# Notebook: an antibody Fv against a glutaredoxin-domain protein

The target was a glutaredoxin domain-containing protein from an unclassified member of Candidatus Peregrinibacteria; the chain used may be one domain of it. Glutaredoxins are small proteins best known for thiol-disulfide redox chemistry.

Target: MHTCLTMPTFDLYCFPHCVDCEMLKEELRRRKIPFSNHDVSSSAAELTSMKVLTEGIVHFPVLVVDKDTEHIRVAAGLEDAKWLL

The site combined a helix end (K51 to T54), the loop after it (E55 to I57), a second loop leading into a strand (E70 to A76), and a later helix carrying E79, D80, W83 and L84. It was a mixed surface: acidic at E55, E70 and D80, basic at R73, and greasy at V52, I57, I72, V74 and W83.

The binder was an antibody Fv, a VH and a VL domain, with each chain numbered sequentially from its first residue.

Starting design: VH: EVQLVESGGGLVQPGGSLRLSCAASGFTIGDYRMSWVRQAPGKGLEWVANIGALAGKTYYLDSLKGRFTISRDNAKNSLYLQMNSLRAEDTAVYYCARKGRNPKSGLDPWGQGTLVTVSS VL: DIQMTQSPSSLSASVGDRVTITCRASQGIGRFLAWYQQKPGKAPKLLLYAVDKLGSGVPSRFSGSGSGTDFTLTISSLQPEDFATYYCQQNLEATYTFGQGTKVEIK

Modelled complex:
């Protein structure tokens, strides 16, 4: 098995006006970590996808590292998410 | 009371196939991540496969991909492990286990295990 | 893969001893660490999850510490029923890994 040389990917699941979500986005930007933002309030599909990844836990922000890989990591809540950075 | 009971183990020839079952009671199996974990005689624990809650994404130990398939049947409240192209090194006690709902939760409970012996 | 390395592989101890077992992850896993106890011929039993949270029915003499890569299981006063093999496990990734195990034997 070859180690992938690409950068990790970050997918953030949040909703508008979530204070902890904005704090995590600021930290990601401060560290210059690119991420994809998923607004679960505007998409039932995004909310469903998030719940599959968290296996039913709803605690924002949700940060997913290396989505769709064998090394996927999922954290729910600001403190756990910061550990993934 | 929450219980897991494995079955389907036995003696099988190299290259053969076997399907393990894990019957869950006291909880709805589709609401939890479920694991298979094996232990060769005299050896440590080795994780085999996970199936996620809800949509049921599956993950496998790299060396077992393509040979083993984890699945579940929510109507029967049961977890399965289909094992194909079995090899001597697959000889082990196979446990099913439930992951708690907290992302950091461990595996609780475990079944008592079912023995798979791959031998000529 | 996140590799989990336990130390020591085995130890001998007397009833009443304070026992410390360590577990090191090959990369940071935050607090996504569980400990299991296994007695011969039995299924493993969850001792601790999230580093320091006791599993159901687990006595308070078991405690855990650490974060990131270095973790410790402590038994404050070893009892006769604690002679067993102990495993750490990371559950940060969707693919789990266990440590090799630490056998705690009577001295």
């Amino acid at each position: 098995m070859h180690t992938c040389l690409t950068m990790p990917t970050f997918d953030l699941y949040c909703f508008p006006h979530c204070v902890d979500c904005e704090m995590l986005k600021e930290e990601l930007r401060r560290r210059k970590i690119p991420f994809s933002n998923h607004d679960v309030s505007s998409s039932a599909a995004e909310l469903t996808s998030m719940k599959v990844l968290t296996e039913g836990i709803v605690h924002f922000p949700v940060l997913v590292v290396d989505k769709d890989t064998e090394h996927i990591r999922v954290a729910a809540g600001l403190e756990d998410a910061k550990w993934l950075l | 009371e929450v219980q897991l009971v494995e079955s389907g183990g036995g003696l099988v020839q190299p290259g053969g196939s076997l399907r393990l079952s894990c019957a869950a009671s006291g909880f709805t199996i589709g609401d939890y991540r479920m694991s298979w974990v094996r232990q060769a005689p005299g050896k440590g624990l080795e994780w085999v496969a996970n199936i996620g809650a809800l949509a049921g994404k599956t993950y496998y130990l790299d060396s077992l991909k393509g040979r083993f398939t984890i699945s579940r049947d929510n109507a029967k409240n049961s977890l399965y492990l289909q094992m194909n192209s079995l090899r001597a090194e697959d000889t082990a006690v196979y446990y099913c286990a439930r992951k708690g709902r907290n992302p950091k939760s461990g595996l609780d409970p475990w079944g008592q295990g079912t023995l798979v012996t791959v031998s000529s | 893969d996140i590799q989990m390395t336990q130390s020591p592989s085995s130890l001998s101890a007397s009833v009443g001893d304070r026992v410390t077992i360590t577990c090191r992850a090959s990369q940071g896993i935050g607090r996504f660490l569980a400990w299991y106890q296994q007695k011969p011929g039995k299924a493993p039993k969850l001792l601790l999850y999230a580093v320091d949270k006791l599993g159901s029915g687990v006595p308070s003499r078991f405690s855990g510490s650490g974060s990131g890569t270095d973790f410790t299981l402590t038994i404050s006063s070893l009892q006769p029923e604690d002679f067993a093999t102990y495993y750490c496990q990371q559950n940060l990734e969707a693919t789990y890994t266990f440590g090799q195990g630490t056998k705690v034997e009577i001295k």

In the starting model, VH R33 paired its charge with target E55, VH K65 with E70, VH K104 with D80, and VL E93 with R73. No assay was run: the structures, the contacts and every effect on binding are model predictions.

## 1. VH G52L

With VH G52L in place, the binder appeared to outbind the starting design by a large predicted margin. Position 52 is in CDR-H2. G52 had made only slight contact with target E55, while L52 lay against it, and the backbone of neighboring VH A53 gained an H-bond to E55. The added side chain probably helped by filling space that glycine left open. L52 was carried forward into the working design.

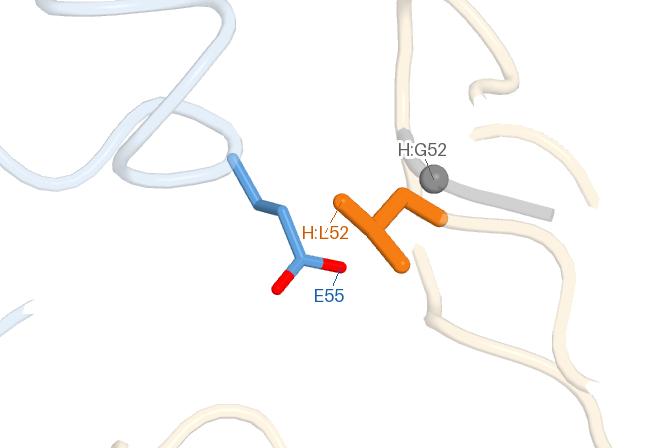
Close-up of VH G52L beside target E55, with the old side chain in gray, the new one in orange and the target residue in blue. Here and below, any dashes link polar atoms that lie close in one sampled model; only those that persist from model to model count as bonds in the text.

## 2. VH Y59N + VL L92Y

Tried VH Y59N + VL L92Y; binding to the target dropped sharply, per model. In the working design, Y59 in CDR-H2 covered target E70 and I72, and L92 in CDR-L3 sat against R73 and L84. The mutant gave no trustworthy complex, so its contacts could not be read. Losing the broad Y59 ring may have hurt, but the two changes came together and neither can be blamed alone. Both were dropped.

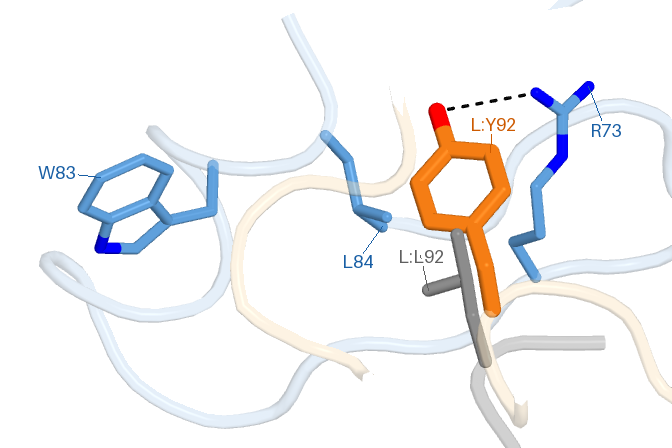
Close-up of VL L92Y with target R73, W83 and L84.

## 3. VH K57Y + VL E93L

VH K57Y + VL E93L weakened binding, by prediction. Y57 in CDR-H2 came to rest on target V52, where K57 had only grazed D68. In CDR-L3, L93 still touched R73 but lost E93's salt bridge to it and the H-bond to H71. The VL A94 backbone pairing with I72 also went. Fewer polar ties may have outweighed the new greasy contact, though the pair leaves each change's share unknown. The working design stayed as it was.

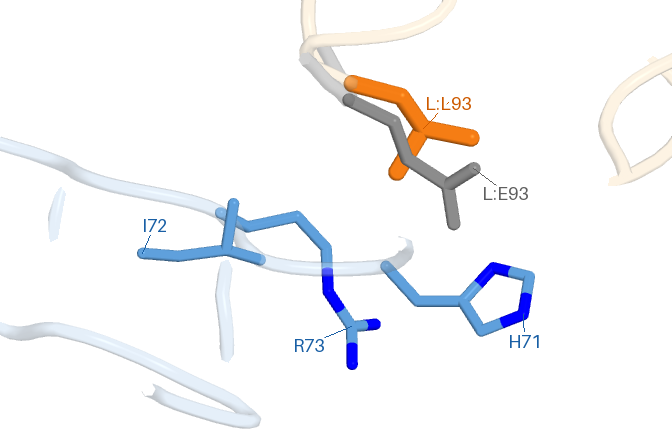
Close-up of VL E93L with target H71, I72 and R73.

## 4. VH R33H + VH L52R

The predicted binding call for VH R33H + VH L52R against the target was a loss, and a large one. Before the changes, R33 in CDR-H1 paired with the acidic E55, and L52 lay on the same residue. The model found no reliable arrangement for the mutant, so what replaced those contacts is unknown. Histidine is shorter than arginine and usually less charged, which may have weakened the hold on E55, but L52R could equally be responsible. Neither change was kept.

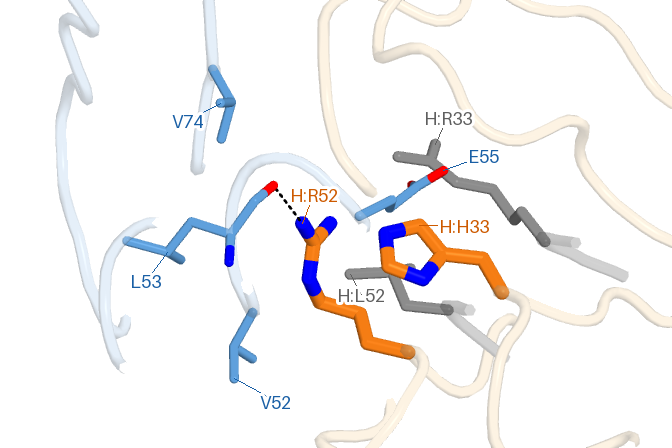
Close-up of VH R33H and VH L52R with target V52, L53, E55 and V74.

## 5. VH A55G

annotation // VH A55G // probably a worse binder, as modeled.

A55 in CDR-H2 rested its methyl group on target V52; G55 has no side chain and hardly met that residue. VL T95 gained contact with E70, including a side-chain H-bond to its backbone, but this did not rescue the prediction. The likely cost was the small greasy contact with V52. A55 stayed.

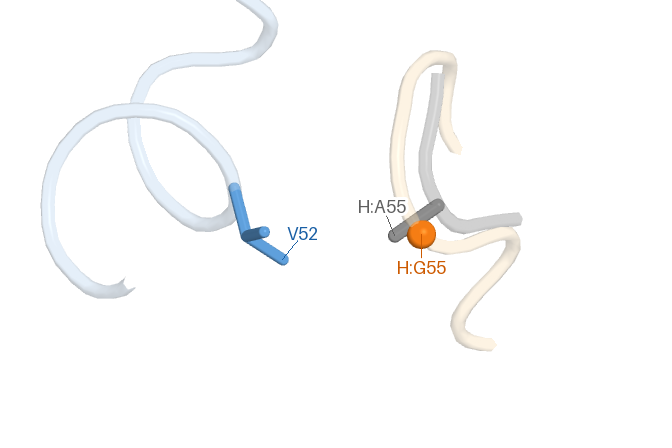
Close-up of VH A55G with target V52.

## 6. VH K104Y

With VH K104Y in place, the binder appeared to underperform the working design, by prediction. K104 in CDR-H3 formed a salt bridge with target D80. Y104 still met D80, through an H-bond and side-chain contact, but carried no positive charge. The bulkier ring may simply have fitted this spot less well than the slim lysine; the contacts alone do not settle it. K104 was retained.

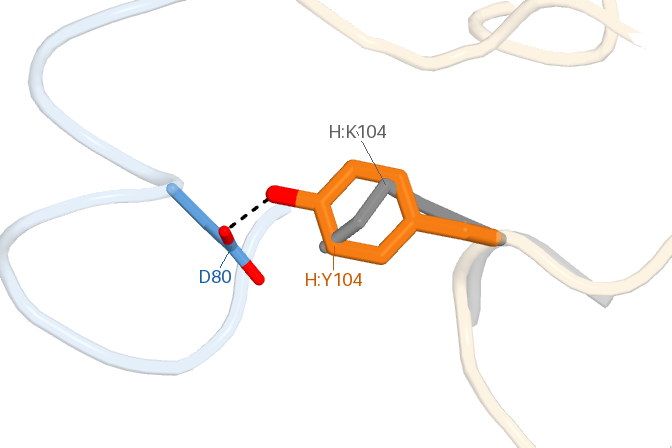
Close-up of VH K104Y with target D80.

## 7. VH L107E + VL A94R

Tried VH L107E + VL A94R; binding to the target rose, per model. Position 107 in CDR-H3 made no steady target contact before or after. At 94 in CDR-L3, alanine's backbone pairing with target I72 gave way to an arginine whose side chain H-bonded to the backbone of L53 and lay against I72. The longer side chain's reach is a plausible source of the gain, but the pair does not isolate it. Both changes joined L52 in the working design.

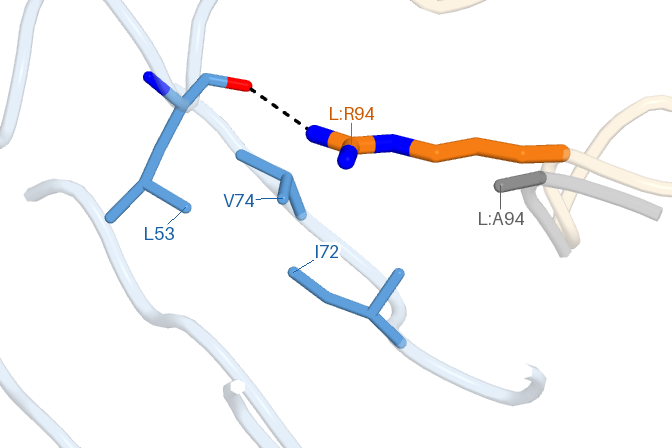
Close-up of VL A94R with target L53, I72 and V74.

## 8. VH I29V

VH I29V had no clear effect on binding, by prediction. Position 29 is in CDR-H1, and neither side chain made a steady contact with the target. Valine is only slightly smaller than isoleucine and just as greasy, so a near-neutral result is unsurprising. The working design kept I29.

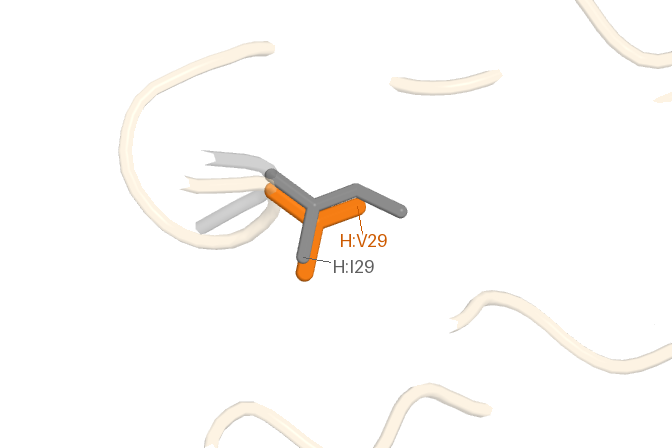
Close-up of VH I29V, with no target residue close enough to be drawn.

## 9. VH A53L + VL L92Y

The predicted binding call for VH A53L + VL L92Y against the target was a loss, again a large one. A53 in CDR-H2 had touched E55 and H-bonded to it through its backbone, while VL L92 covered R73. No dependable complex emerged for the mutant. Leucine may have been too large where alanine sat close to E55, yet L92Y had also been present in mutant 2, so the fault could lie with either change or both. Neither was adopted.

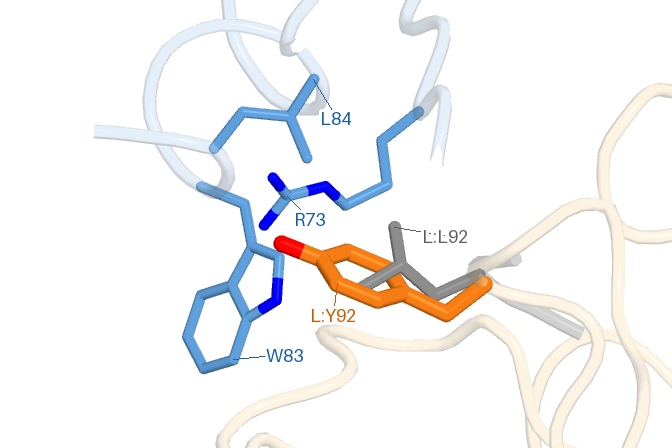
Close-up of VL L92Y with target R73, W83 and L84.

## 10. VL R94T

annotation // VL R94T // probably a neutral change, per model.

R94 had H-bonded to the L53 backbone and rested on I72. T94 kept the I72 contact, restored backbone pairing there, and H-bonded through its side chain to the E70 backbone. VH K57 gained contacts with V52 and L53, while VH L54 lost E55 and VL S67 lost W83. The exchange of contacts may have roughly balanced. R94 remained in the working design.

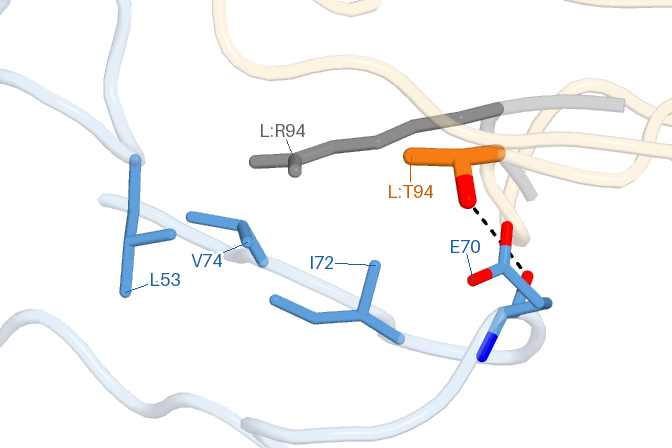
Close-up of VL R94T with target L53, E70, I72 and V74.

## 11. VH K104G

With VH K104G in place, the binder appeared to match the working design, by prediction. Glycine gave up both the salt bridge and the side-chain contact with target D80, leaving no steady contact at this position. The salt bridge therefore seems to have added little here, perhaps because it sat at a solvent-exposed edge where water competes for charge. That also makes lost charge a weak explanation for mutant 6, though the working design had changed since then. K104 stayed.

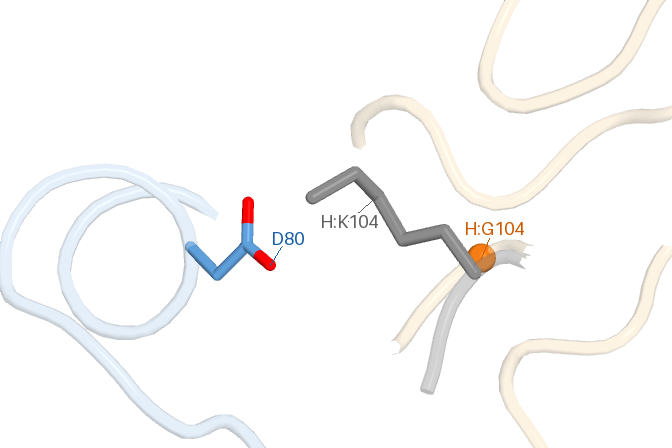
Close-up of VH K104G with target D80.

## 12. VH P103L + VL E93H

Tried VH P103L + VL E93H; binding to the target rose, per model. In CDR-H3, P103 had touched only I57, whereas L103 reached T54, I57, V74, A75 and A76. In CDR-L3, H93 kept contact with R73 but lost E93's salt bridge and its contacts with H71; VL Q27 also lost its H-bond to R73. The wider greasy contact around L103 probably compensated, although the separate effect of E93H is unknown. Both changes were carried forward.

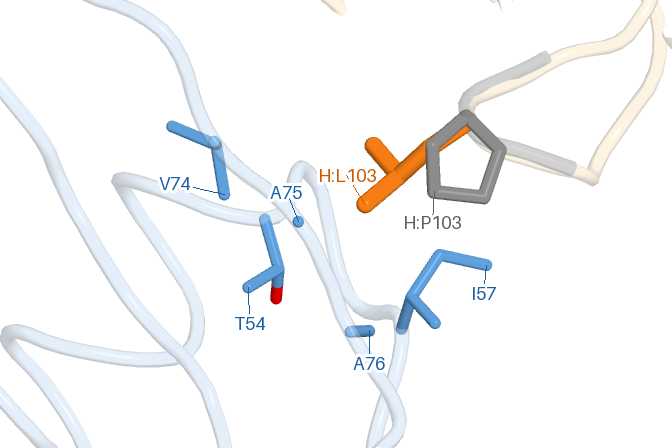
Close-up of VH P103L with target T54, I57, V74, A75 and A76.

## 13. VH L52N + VL H93W

VH L52N + VL H93W weakened binding severely, by prediction. L52 had lain on target E55 and H93 on R73. The modeled mutant did not settle into a believable complex, so no replacement contacts can be described. Asparagine is polar and smaller than leucine, while tryptophan is much larger than histidine; either mismatch could have contributed. The working design was unchanged.

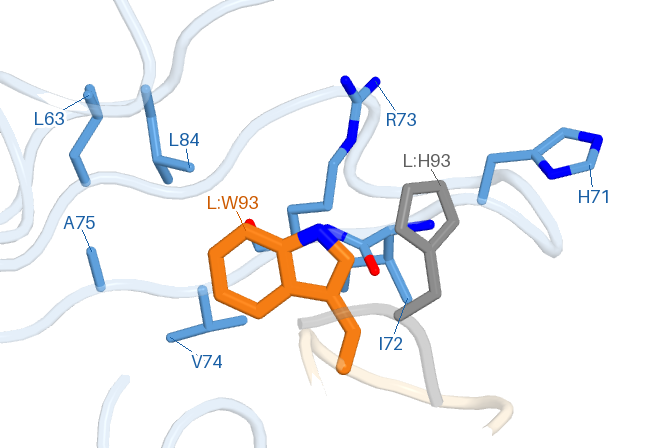
Close-up of VL H93W, laid onto the earlier design's pose, with target L63, H71, I72, R73, V74, A75 and L84.

## 14. VH L52F

The predicted binding call for VH L52F against the target was a loss, and a large one. This change stood alone. F52 still touched E55, and VL F32 gained contact with D80, while VH D62 came near E70, placing two negative charges close together. The listed contacts do not account for so large a drop; the rigid ring may be too bulky for this spot. L52 was kept.

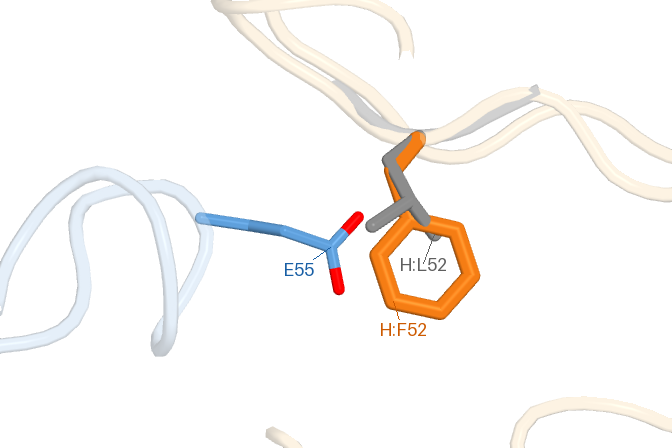
Close-up of VH L52F with target E55.

## 15. VH Y59F + VL F32L

annotation // VH Y59F + VL F32L // probably a much worse binder, per model.

Y59 had covered E70, and VL F32 in CDR-L1 had only brushed V74 and A75. The model offered no convincing complex for the mutant. Y59F removes just a hydroxyl, whereas F32L removes an aromatic ring, so either loss might matter, and the pair cannot tell them apart. Both original residues stayed.

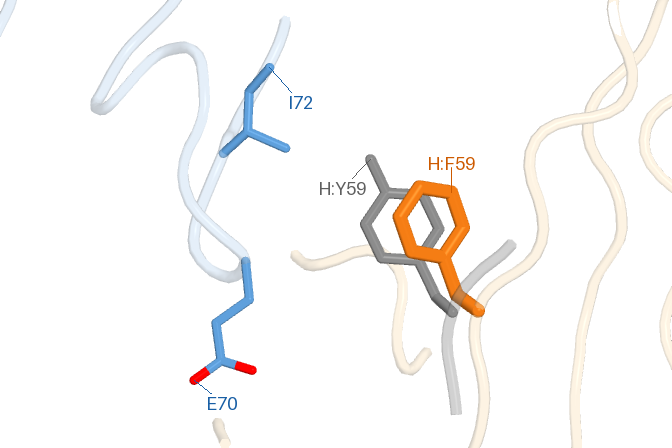
Close-up of VH Y59F with target E70 and I72.

## 16. VH L54F

With VH L54F in place, the binder appeared to match the working design, by prediction. Position 54 is in CDR-H2, and both side chains lay against target E55. VH D62 came near the like-charged E70, without a clear penalty overall. Position 54 probably has room for a larger greasy group. L54 was retained.

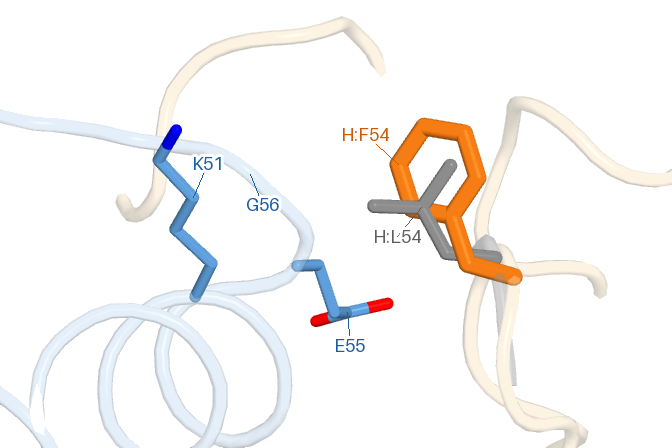
Close-up of VH L54F with target K51, E55 and G56.

## 17. VH L54H + VH L103M

Tried VH L54H + VH L103M; binding to the target held steady, per model. H54 still met E55. M103 kept T54, I57 and V74 but lost A75 and A76, while VL F32 gained D80. Methionine is also greasy and flexible, which may explain why the swap was tolerated, though opposing effects within the pair could be hidden. The working design kept both leucines.

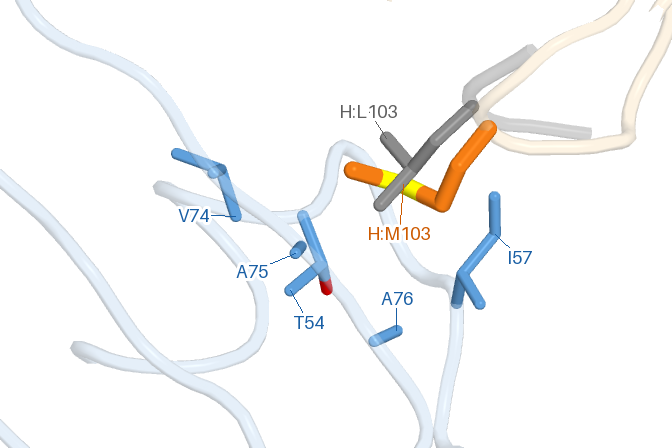
Close-up of VH L103M with target T54, I57, V74, A75 and A76.

## 18. VL L92S

VL L92S weakened binding, by prediction. This was a change at 92 on its own. L92 had rested on R73 and L84; S92 only skimmed R73 and lost L84. Serine is smaller and polar, so the loss of greasy contact is the likely reason. L92 stayed.

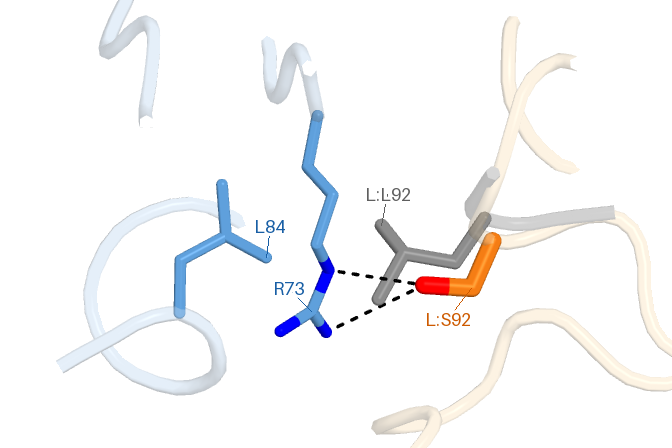
Close-up of VL L92S with target R73 and L84.

## The final design

The overall best was the working design set at mutant 12, carrying VH G52L, P103L and L107E with VL E93H and A94R. Its predicted binding was far better than the starting design's, and the model was confident in its interface.

Final design: VH: EVQLVESGGGLVQPGGSLRLSCAASGFTIGDYRMSWVRQAPGKGLEWVANILALAGKTYYLDSLKGRFTISRDNAKNSLYLQMNSLRAEDTAVYYCARKGRNLKSGEDPWGQGTLVTVSS VL: DIQMTQSPSSLSASVGDRVTITCRASQGIGRFLAWYQQKPGKAPKLLLYAVDKLGSGVPSRFSGSGSGTDFTLTISSLQPEDFATYYCQQNLHRTYTFGQGTKVEIK

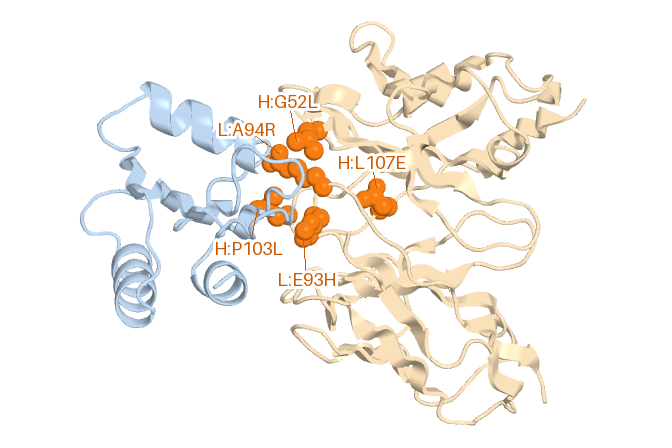
The whole final complex, with the target in pale blue, the binder in pale orange, and side chains that differ from the start shown as orange spheres.

## What this target wants from a binder

The predictions favor a close CDR-H2 fit over target E55 and V52. VH 52 wanted leucine: glycine was far weaker and phenylalanine far worse, while arginine and asparagine failed only in pairs. A55 was better than glycine. Position 54 was forgiving, accepting phenylalanine alone and histidine in a pair. R33, with its charge matched to E55, A53 and Y59 are sensible to keep, but their replacements were tested only alongside other changes.

In CDR-H3, a flexible greasy side chain at 103 suits the patch from T54 and I57 to V74 and the neighboring alanines. Leucine arrived in a favorable pair, and methionine was tolerated in another. At 104, lysine can pair with D80, but glycine did as well in a later background; tyrosine is the one to avoid.

On VL, leucine at 92 should stay against R73 and L84. Serine was worse, and tyrosine appeared in two poor pairs without being isolated. Position 94 accepted arginine or threonine, both able to H-bond to target backbone. Histidine at 93 worked beside VH L103, but its own contribution remains unresolved. Above all, the predictions advise against adding bulk at VH 52 or trimming the small greasy contacts at VH 55 and VL 92.